Student: The target is a DUF3499 family protein from Actinomycetota: MSRRCARPGCGQPADTTLSYDYAQRLVWLDDLHFDNSPANHDLCRRHADRTQPPKGWELRDRRSAAQAAVTLTFAS

The starting nanobody, numbered sequentially along its chain, is: EVQLQASGGGLVQAGGSLRLSCAASRSIANFVLLGWYRQAPGKQRELVASIHFDDLVKYPDSVKGRFAISRDNAENTVYLQMNSLKPEDTAVYYCNTIDNRAEDFWGQGTQVTVSS

Structure prediction before any mutation:
């Protein structure tokens, strides 16, 4: 049972969860959540990498590649 | 303020089709979420279809494969194509947007009645 990219026409296996924080106007990218929440979208790596937030919103990428980059800093 | 006008509802026989339209008073190109909800008497309002800013779509299982949401940014209009209609699809259908300021706007409902 594999979850698939939500982008119409794609069909690739998902590896990313996209979610929204409306109060802070953030779009989050995370490694694929265990829970398949109806409030979120599953994306393949390609489409997750191409995600652009709405104007006035910020994209925050918490996938393992982004987390690896953070561990190289002392401020987080 | 965004004004939304839903239209296209009506009476249709089971198995038939309808196309709902929701015209917005300003550009929808930067909206975060465009959606359709429905509410039957005595029931809670439920999501029927949504399309996000990057064209991600969602449908509940009850309508998946039968309904299709789309948008036309040049016309500032959101559509809901409803095919293979069933009596249980009878409801008032509302369009909804969340703009890029995360403000929520609702249109007036349009009645859809599907006869058996």
């Amino acid at each position: 049972m594999s979850r698939r990219c939500a982008r119409p026409g794609c069909g690739q296996p998902a590896d990313t969860t996209l979610s929204y924080d409306y109060a802070q106007r953030l779009v989050w990218l995370d490694d694929l959540h265990f829970d398949n929440s109806p409030a979120n979208h599953d994306l393949c790596r390609r489409h997750a990498d191409r995600t652009q937030p709405p104007k006035g919103w910020e994209l925050r990428d918490r996938r393992s590649a982004a987390q690896a980059a953070v561990t190289l800093t002392f401020a987080s | 303020e965004v004004q939304l006008q839903a239209s296209g509802g009506g009476l249709v026989q089971a198995g038939g089709s309808l196309r709902l339209s929701c015209a917005a008073s300003r550009s929808i190109a930067n909206f975060v979420l465009l959606g359709w909800y429905r509410q039957a008497p005595g029931k809670q309002r439920e999501l029927v279809a949504s399309i996000h800013f990057d064209d991600l779509v969602k449908y509940p299982d009850s309508v998946k494969g039968r309904f299709a949401i789309s948008r036309d940014n040049a016309e500032n209009t959101v559509y809901l194509q409803m095919n293979s209609l069933k009596p249980e699809d009878t409801a008032v259908y509302y369009c909804n947007t969340i703009d890029n300021r995360a403000e929520d706007f609702w249109g007036q409902g349009t009645q859809v009645t599907v006869s058996s």

Tutor: All structures and binding effects discussed here come from computation, and none is an experimental measurement.

Student: What does Leu33Trp+Phe53Tyr do to the nanobody?

Tutor: Predicted affinity stays about level, so the starting design remains the baseline. In CDR1, Trp33 only grazes target Tyr22, as leucine does. In CDR2, Tyr53 keeps the packing on target Tyr20, Pro53 and Pro54, but trades target Val27 for Gln52, whose backbone it hydrogen-bonds.

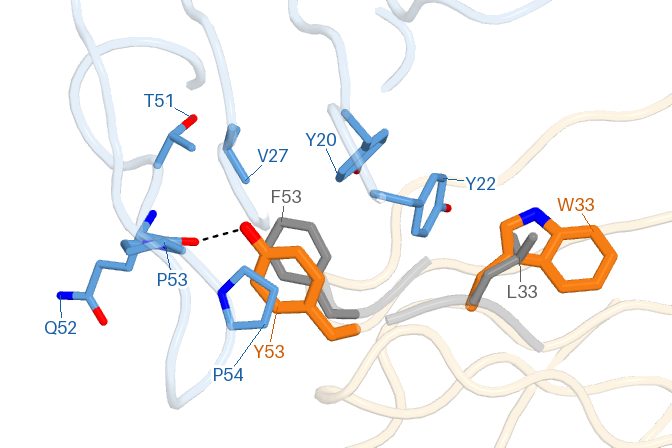
Leu33Trp+Phe53Tyr is shown with old side chains gray, new ones orange, and target residues including Tyr20, Tyr22 and Gln52 blue. Here and below, any dashes link polar atoms that lie close in one sampled model; the text goes by what most predictions agree on, which may be fewer bonds.

Student: What about Asn30Asp in CDR1?

Tutor: Predicted binding is essentially unchanged. Asn30 brushes target Lys55, but aspartate finds no lasting partner despite its complementary charge. Binder Val32 picks up target Tyr20, without evident benefit.

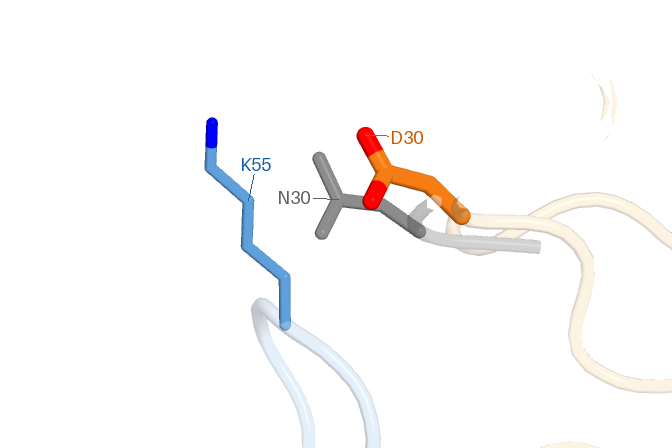
Asn30Asp is shown with target Lys55.

Student: And His52Phe, in CDR2?

Tutor: There is no clear predicted gain or loss. His52 rests against target Tyr20 and hydrogen-bonds to target His41. Phenylalanine cannot form that bond but packs against both rings, which may compensate. Binder Leu56 also loses touch with target Leu43.

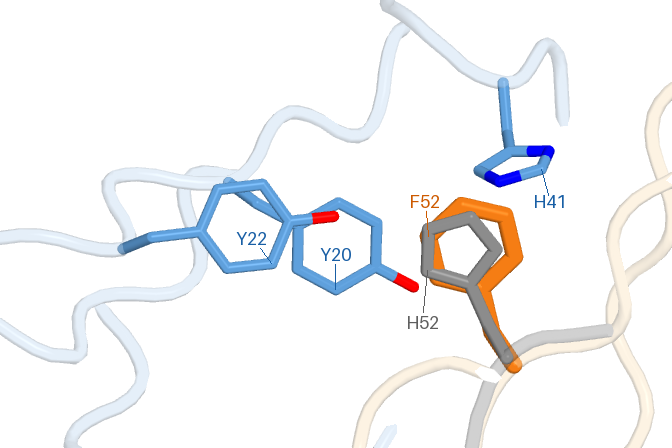
His52Phe appears with target Tyr20, Tyr22 and His41.

Student: How does His52Val+Phe53Met fare?

Tutor: Predicted affinity again holds steady. Val52 keeps target Tyr20 without the bond to target His41, and Met53 retains only target Val27 and Pro54. The salt bridge to target Arg7 passes from binder Asp54 to Asp55, so this loop seems able to rearrange its contacts at little cost.

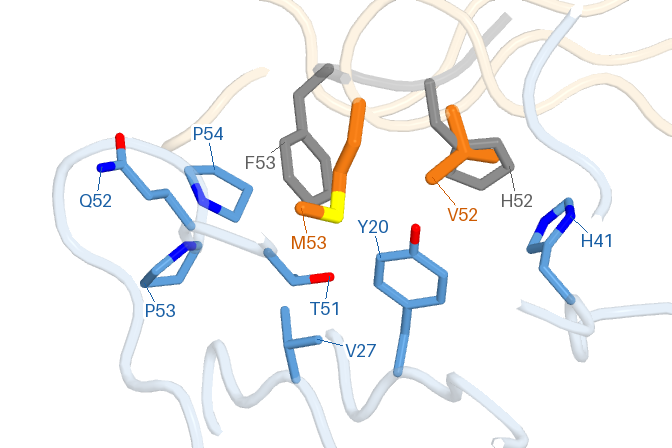
His52Val+Phe53Met is drawn with target Tyr20, Val27, His41 and Pro54.

Student: What happens with Asp55Phe+Arg101Asp?

Tutor: This step gives a predicted loss. Originally, Asp55 in CDR2 lightly touches target Arg7 and Pro8, and Arg101 in CDR3 skims target Arg25. The variant cannot be placed reliably on the target, so contacts cannot explain the loss, and neither substitution can be singled out.

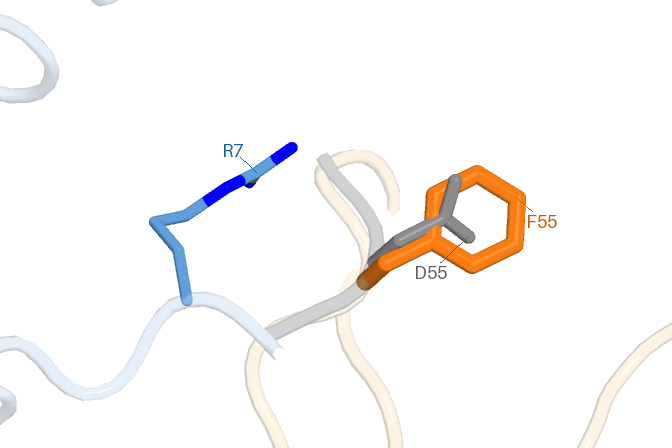
Asp55Phe is shown with target Arg7.

Student: What does His52Asn do?

Tutor: Predicted affinity rises sharply, and this becomes the baseline. Histidine packs on target Tyr20 and bonds to target His41; asparagine reverses those roles, hydrogen-bonding to the tyrosine and packing on the histidine. Binder Val32 gains target Tyr20, Phe53 gains target Thr51, and Val57 forms a backbone-to-backbone hydrogen bond with target Ala6. Binder Lys58 gives up its bond to target Pro38 and its packing on target His41.

A compact polar side chain may let CDR2 settle more closely. Small size alone seems insufficient, since valine, alongside Phe53Met, brings no predicted gain.

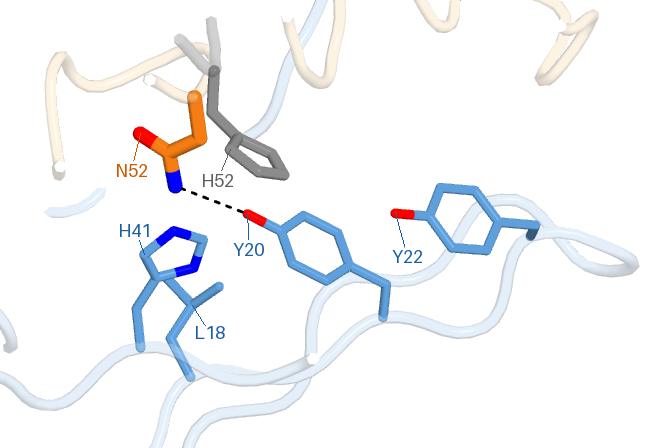
His52Asn appears among target Leu18, Tyr20, Tyr22 and His41.

Student: And Asn30Asp on this new baseline?

Tutor: It leaves predicted binding about where it is and is not kept. Either residue merely skirts target Pro54 and Lys55, suggesting a peripheral position.

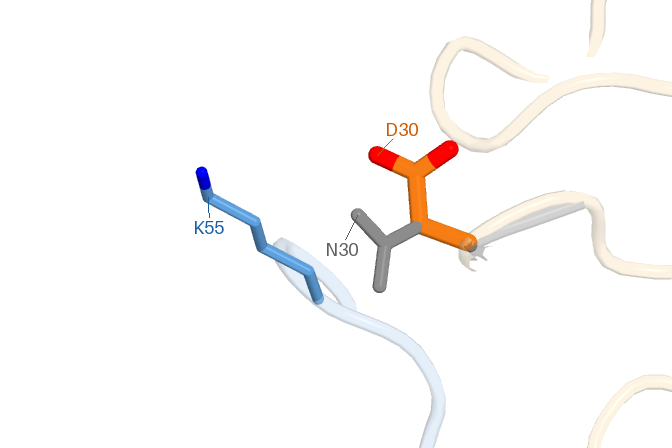
Asn30Asp is drawn beside target Lys55.

Student: What comes of Leu56Ala+Lys58Arg, both in CDR2?

Tutor: The pair is predicted to boost binding and joins Asn52 in the baseline. Ala56 keeps target Ala6 and His41 while shedding leucine's contacts with target Arg7 and Leu43. Arg58 preserves lysine's hydrogen bonds to target Asn36, Ser37 and Asn40 and its packing on Pro38, adding a bond to the backbone of target Asn36. Binder Ser50 now bonds to target His41, while Asn52 stops packing there. This step cannot divide the credit between the two substitutions.

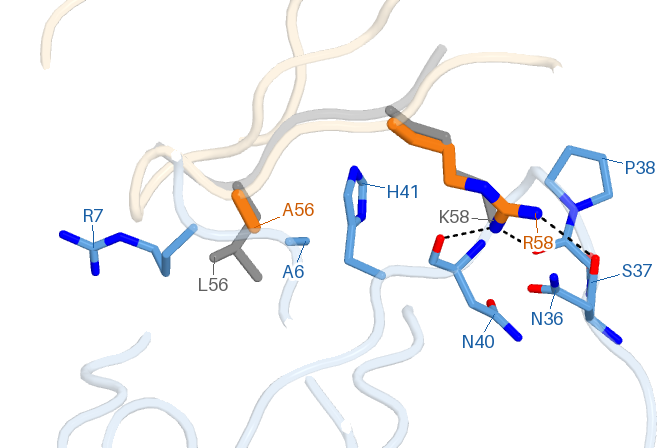
Leu56Ala+Lys58Arg is shown with target Ala6, Asn36, Ser37, Pro38, Asn40 and His41.

Student: What about Val32Pro in CDR1?

Tutor: Predicted affinity falls steeply. Val32 lies against target Tyr20, Pro54 and Trp57, a cluster of rings suited to a branched hydrophobic side chain. Proline keeps the last two but loses the tyrosine. It also restricts the backbone and removes an amide hydrogen, which may add to the cost.

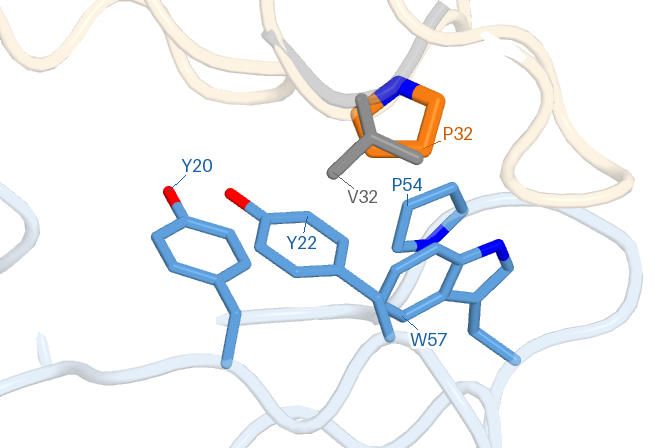
Val32Pro appears with target Tyr20, Pro54 and Trp57.

Student: And Ala56Pro in CDR2?

Tutor: That is predicted to diminish binding. Proline keeps target Ala6 and His41 and adds Leu43, while binder Phe53 gains target Gln52, so the contacts do not explain the loss. One possibility is backbone strain beside binder Val57, which bonds to the target's main chain.

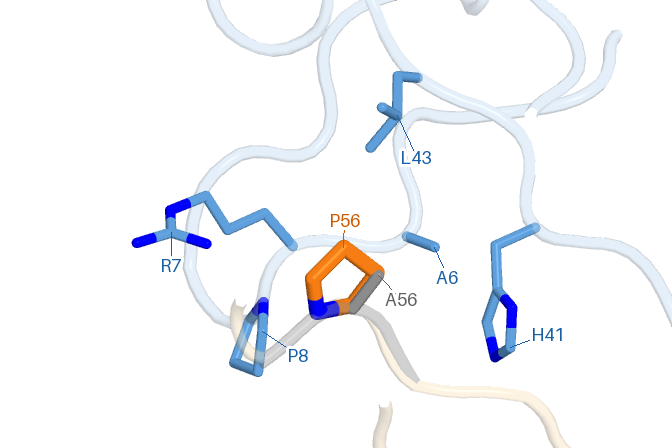
Ala56Pro is drawn with target Ala6, His41 and Leu43.

Student: How does Phe53Tyr+Ile98Tyr turn out?

Tutor: It brings a large predicted loss. Tyr53 bonds to the backbone of target Gln52 but leaves target Leu18, Val27 and Thr51. In CDR3, Tyr98 keeps target Tyr22 and adds Ala39, while binder Arg58 loses its bond to the backbone of target Asn36. Giving up nonpolar packing could be costly, but Phe53Tyr is tolerated alongside Leu33Trp in the starting design, so the bulkier residue 98 or the changed baseline may matter.

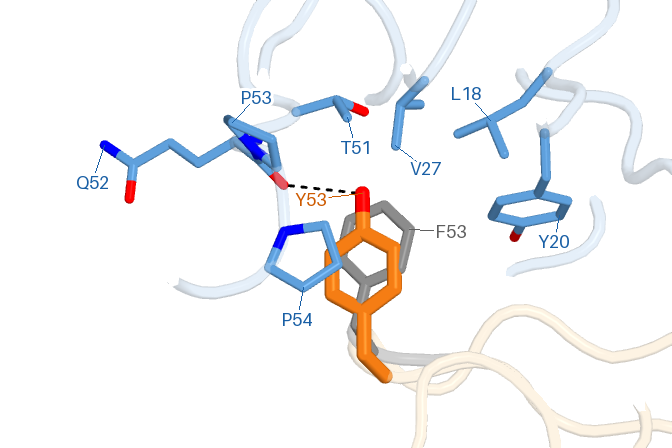
Phe53Tyr is shown with target Leu18, Tyr20, Val27, Thr51 and Gln52.

Student: What does Leu33Glu+Phe53Trp do?

Tutor: Predicted affinity falls a long way. Leu33 has only glancing contacts, whereas Glu33 hydrogen-bonds to target Tyr22. Trp53 keeps most of phenylalanine's packing, losing target Thr51 and bonding to the backbone of target Gln52. Binder Ser50 loses its bond to target His41, and Arg58 its bond to the backbone of target Asn36. A partly buried charge or an oversized ring could be responsible.

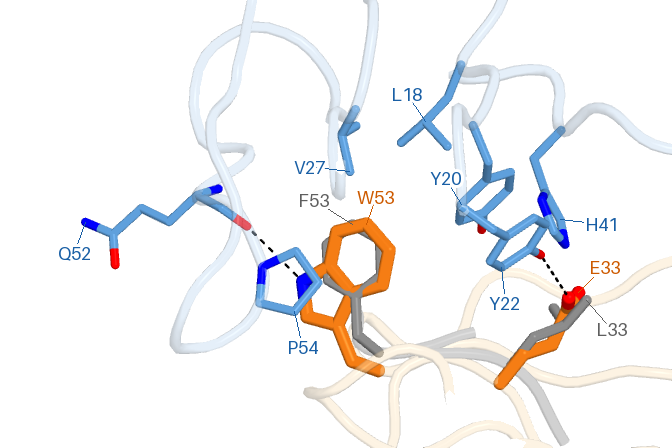
Leu33Glu+Phe53Trp appears with target Tyr20, Tyr22, His41 and Gln52.

Student: And Ile98Ser alone?

Tutor: It is predicted to diminish binding greatly. Serine still touches target Tyr22, but binder Ala102 loses that ring, and Asn100 loses its hydrogen bonds to target Lys55 and Trp57. A new salt bridge from binder Asp99 to target Arg25 does not compensate, nor does Val32 reaching target Tyr22. Isoleucine's hydrophobic bulk probably helps position the rest of CDR3.

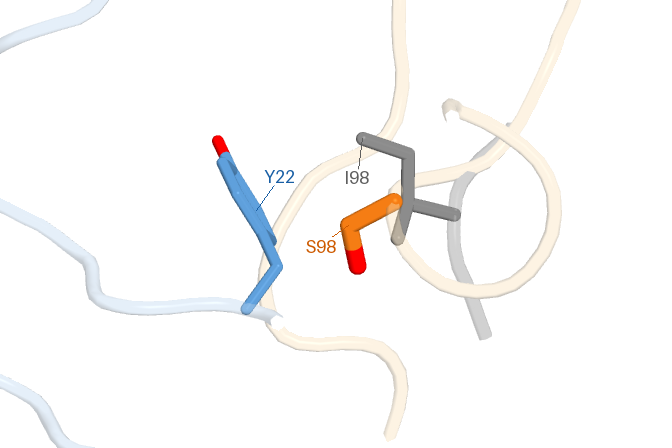
Ile98Ser is drawn beside target Tyr22.

Student: What about Asn30Gly+Arg58Lys?

Tutor: Predicted affinity hardly moves, and the baseline stands. Gly30 stays at the fringe, near target Pro54. Lys58 keeps all of arginine's contacts except the bond to the backbone of target Asn36. This hints that Leu56Ala matters more in the earlier predicted gain, though the accompanying glycine prevents a clean comparison.

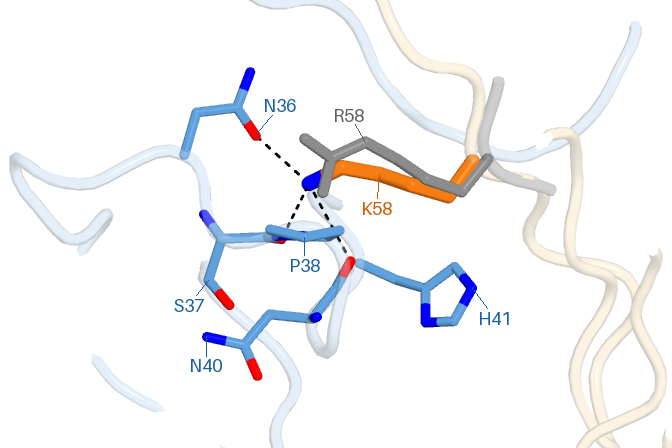
Arg58Lys is shown with target Asn36, Ser37, Pro38 and Asn40.

Student: And Arg58Leu?

Tutor: The result is a predicted loss. Leucine still rests on target Pro38, but its side chain cannot hydrogen-bond to target Asn36, Ser37 or Asn40. The bond from binder Ser50 to target His41 also disappears. This target loop appears to prefer a long donor that can reach its backbone carbonyls, as both lysine and arginine do.

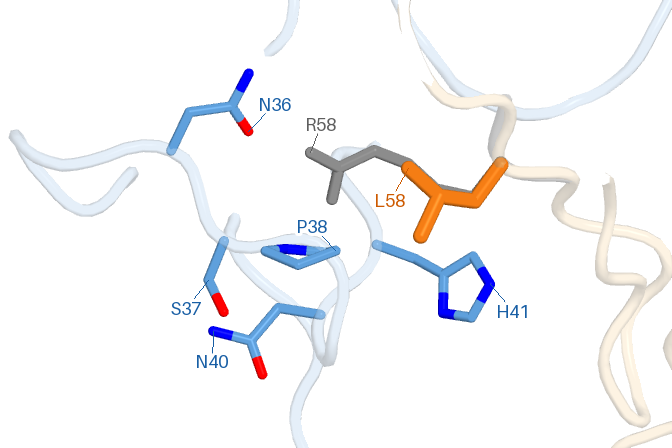
Arg58Leu appears with target Asn36, Ser37, Pro38, Asn40 and His41.

Student: What happens with Leu33Asp+Phe53Thr?

Tutor: Predicted affinity falls heavily. No dependable bound arrangement emerges, so the new contacts are unknown. Threonine is probably too small to span the target patch that Phe53 covers, and aspartate puts a charge near target Tyr20 and Tyr22, but their effects cannot be separated.

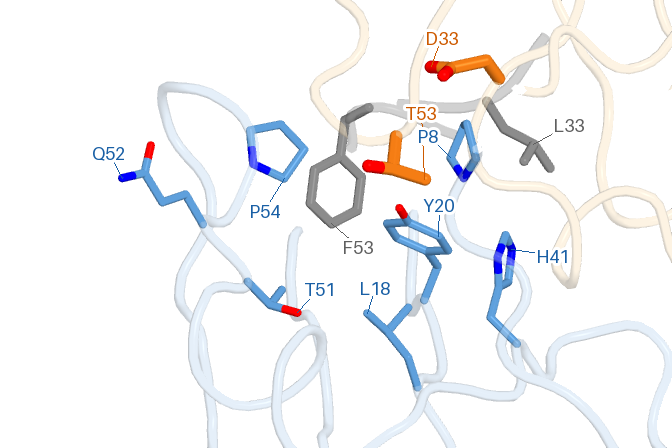
Leu33Asp+Phe53Thr is drawn with target Leu18, Tyr20, His41 and Pro54.

Student: Which design comes out best overall?

Tutor: The one carrying His52Asn+Leu56Ala+Lys58Arg, with a large predicted gain over the start and a confidently modelled interface: EVQLQASGGGLVQAGGSLRLSCAASRSIANFVLLGWYRQAPGKQRELVASINFDDAVRYPDSVKGRFAISRDNAENTVYLQMNSLKPEDTAVYYCNTIDNRAEDFWGQGTQVTVSS

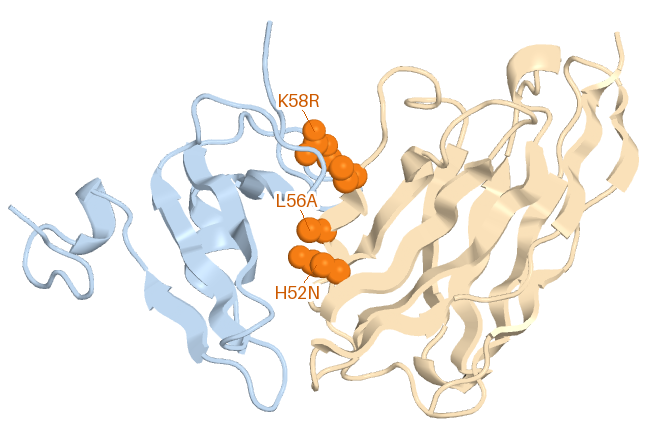
The whole final complex shows the target pale blue and the binder pale orange, with side chains that differ from the start as orange spheres.

Student: So what does this target want from a binder?

Tutor: In CDR2, the predictions favor asparagine at 52, hydrogen-bonding to target Tyr20, and phenylalanine at 53, covering the largely nonpolar patch around target Leu18, Val27 and Pro54. They favor a small alanine at 56 together with arginine or lysine at 58, donating hydrogen bonds to the target's Asn36 to Asn40 loop. Binder Ser50, Asp54 and Val57 add polar links to target His41, Arg7 and Ala6, respectively.

In the other loops, branched hydrophobic residues are favored: Val32 against target Tyr20, Pro54 and Trp57, and Ile98 against target Tyr22, apparently supporting binder Asn100 and Ala102. Binder position 30 seems tolerant.

The predictions argue against proline at 32 or 56, serine at 98 and leucine at 58. They also disfavor Asp55Phe+Arg101Asp, Phe53Tyr+Ile98Tyr, and an acidic residue at 33 combined with replacing Phe53, although those warnings apply only to the pairs.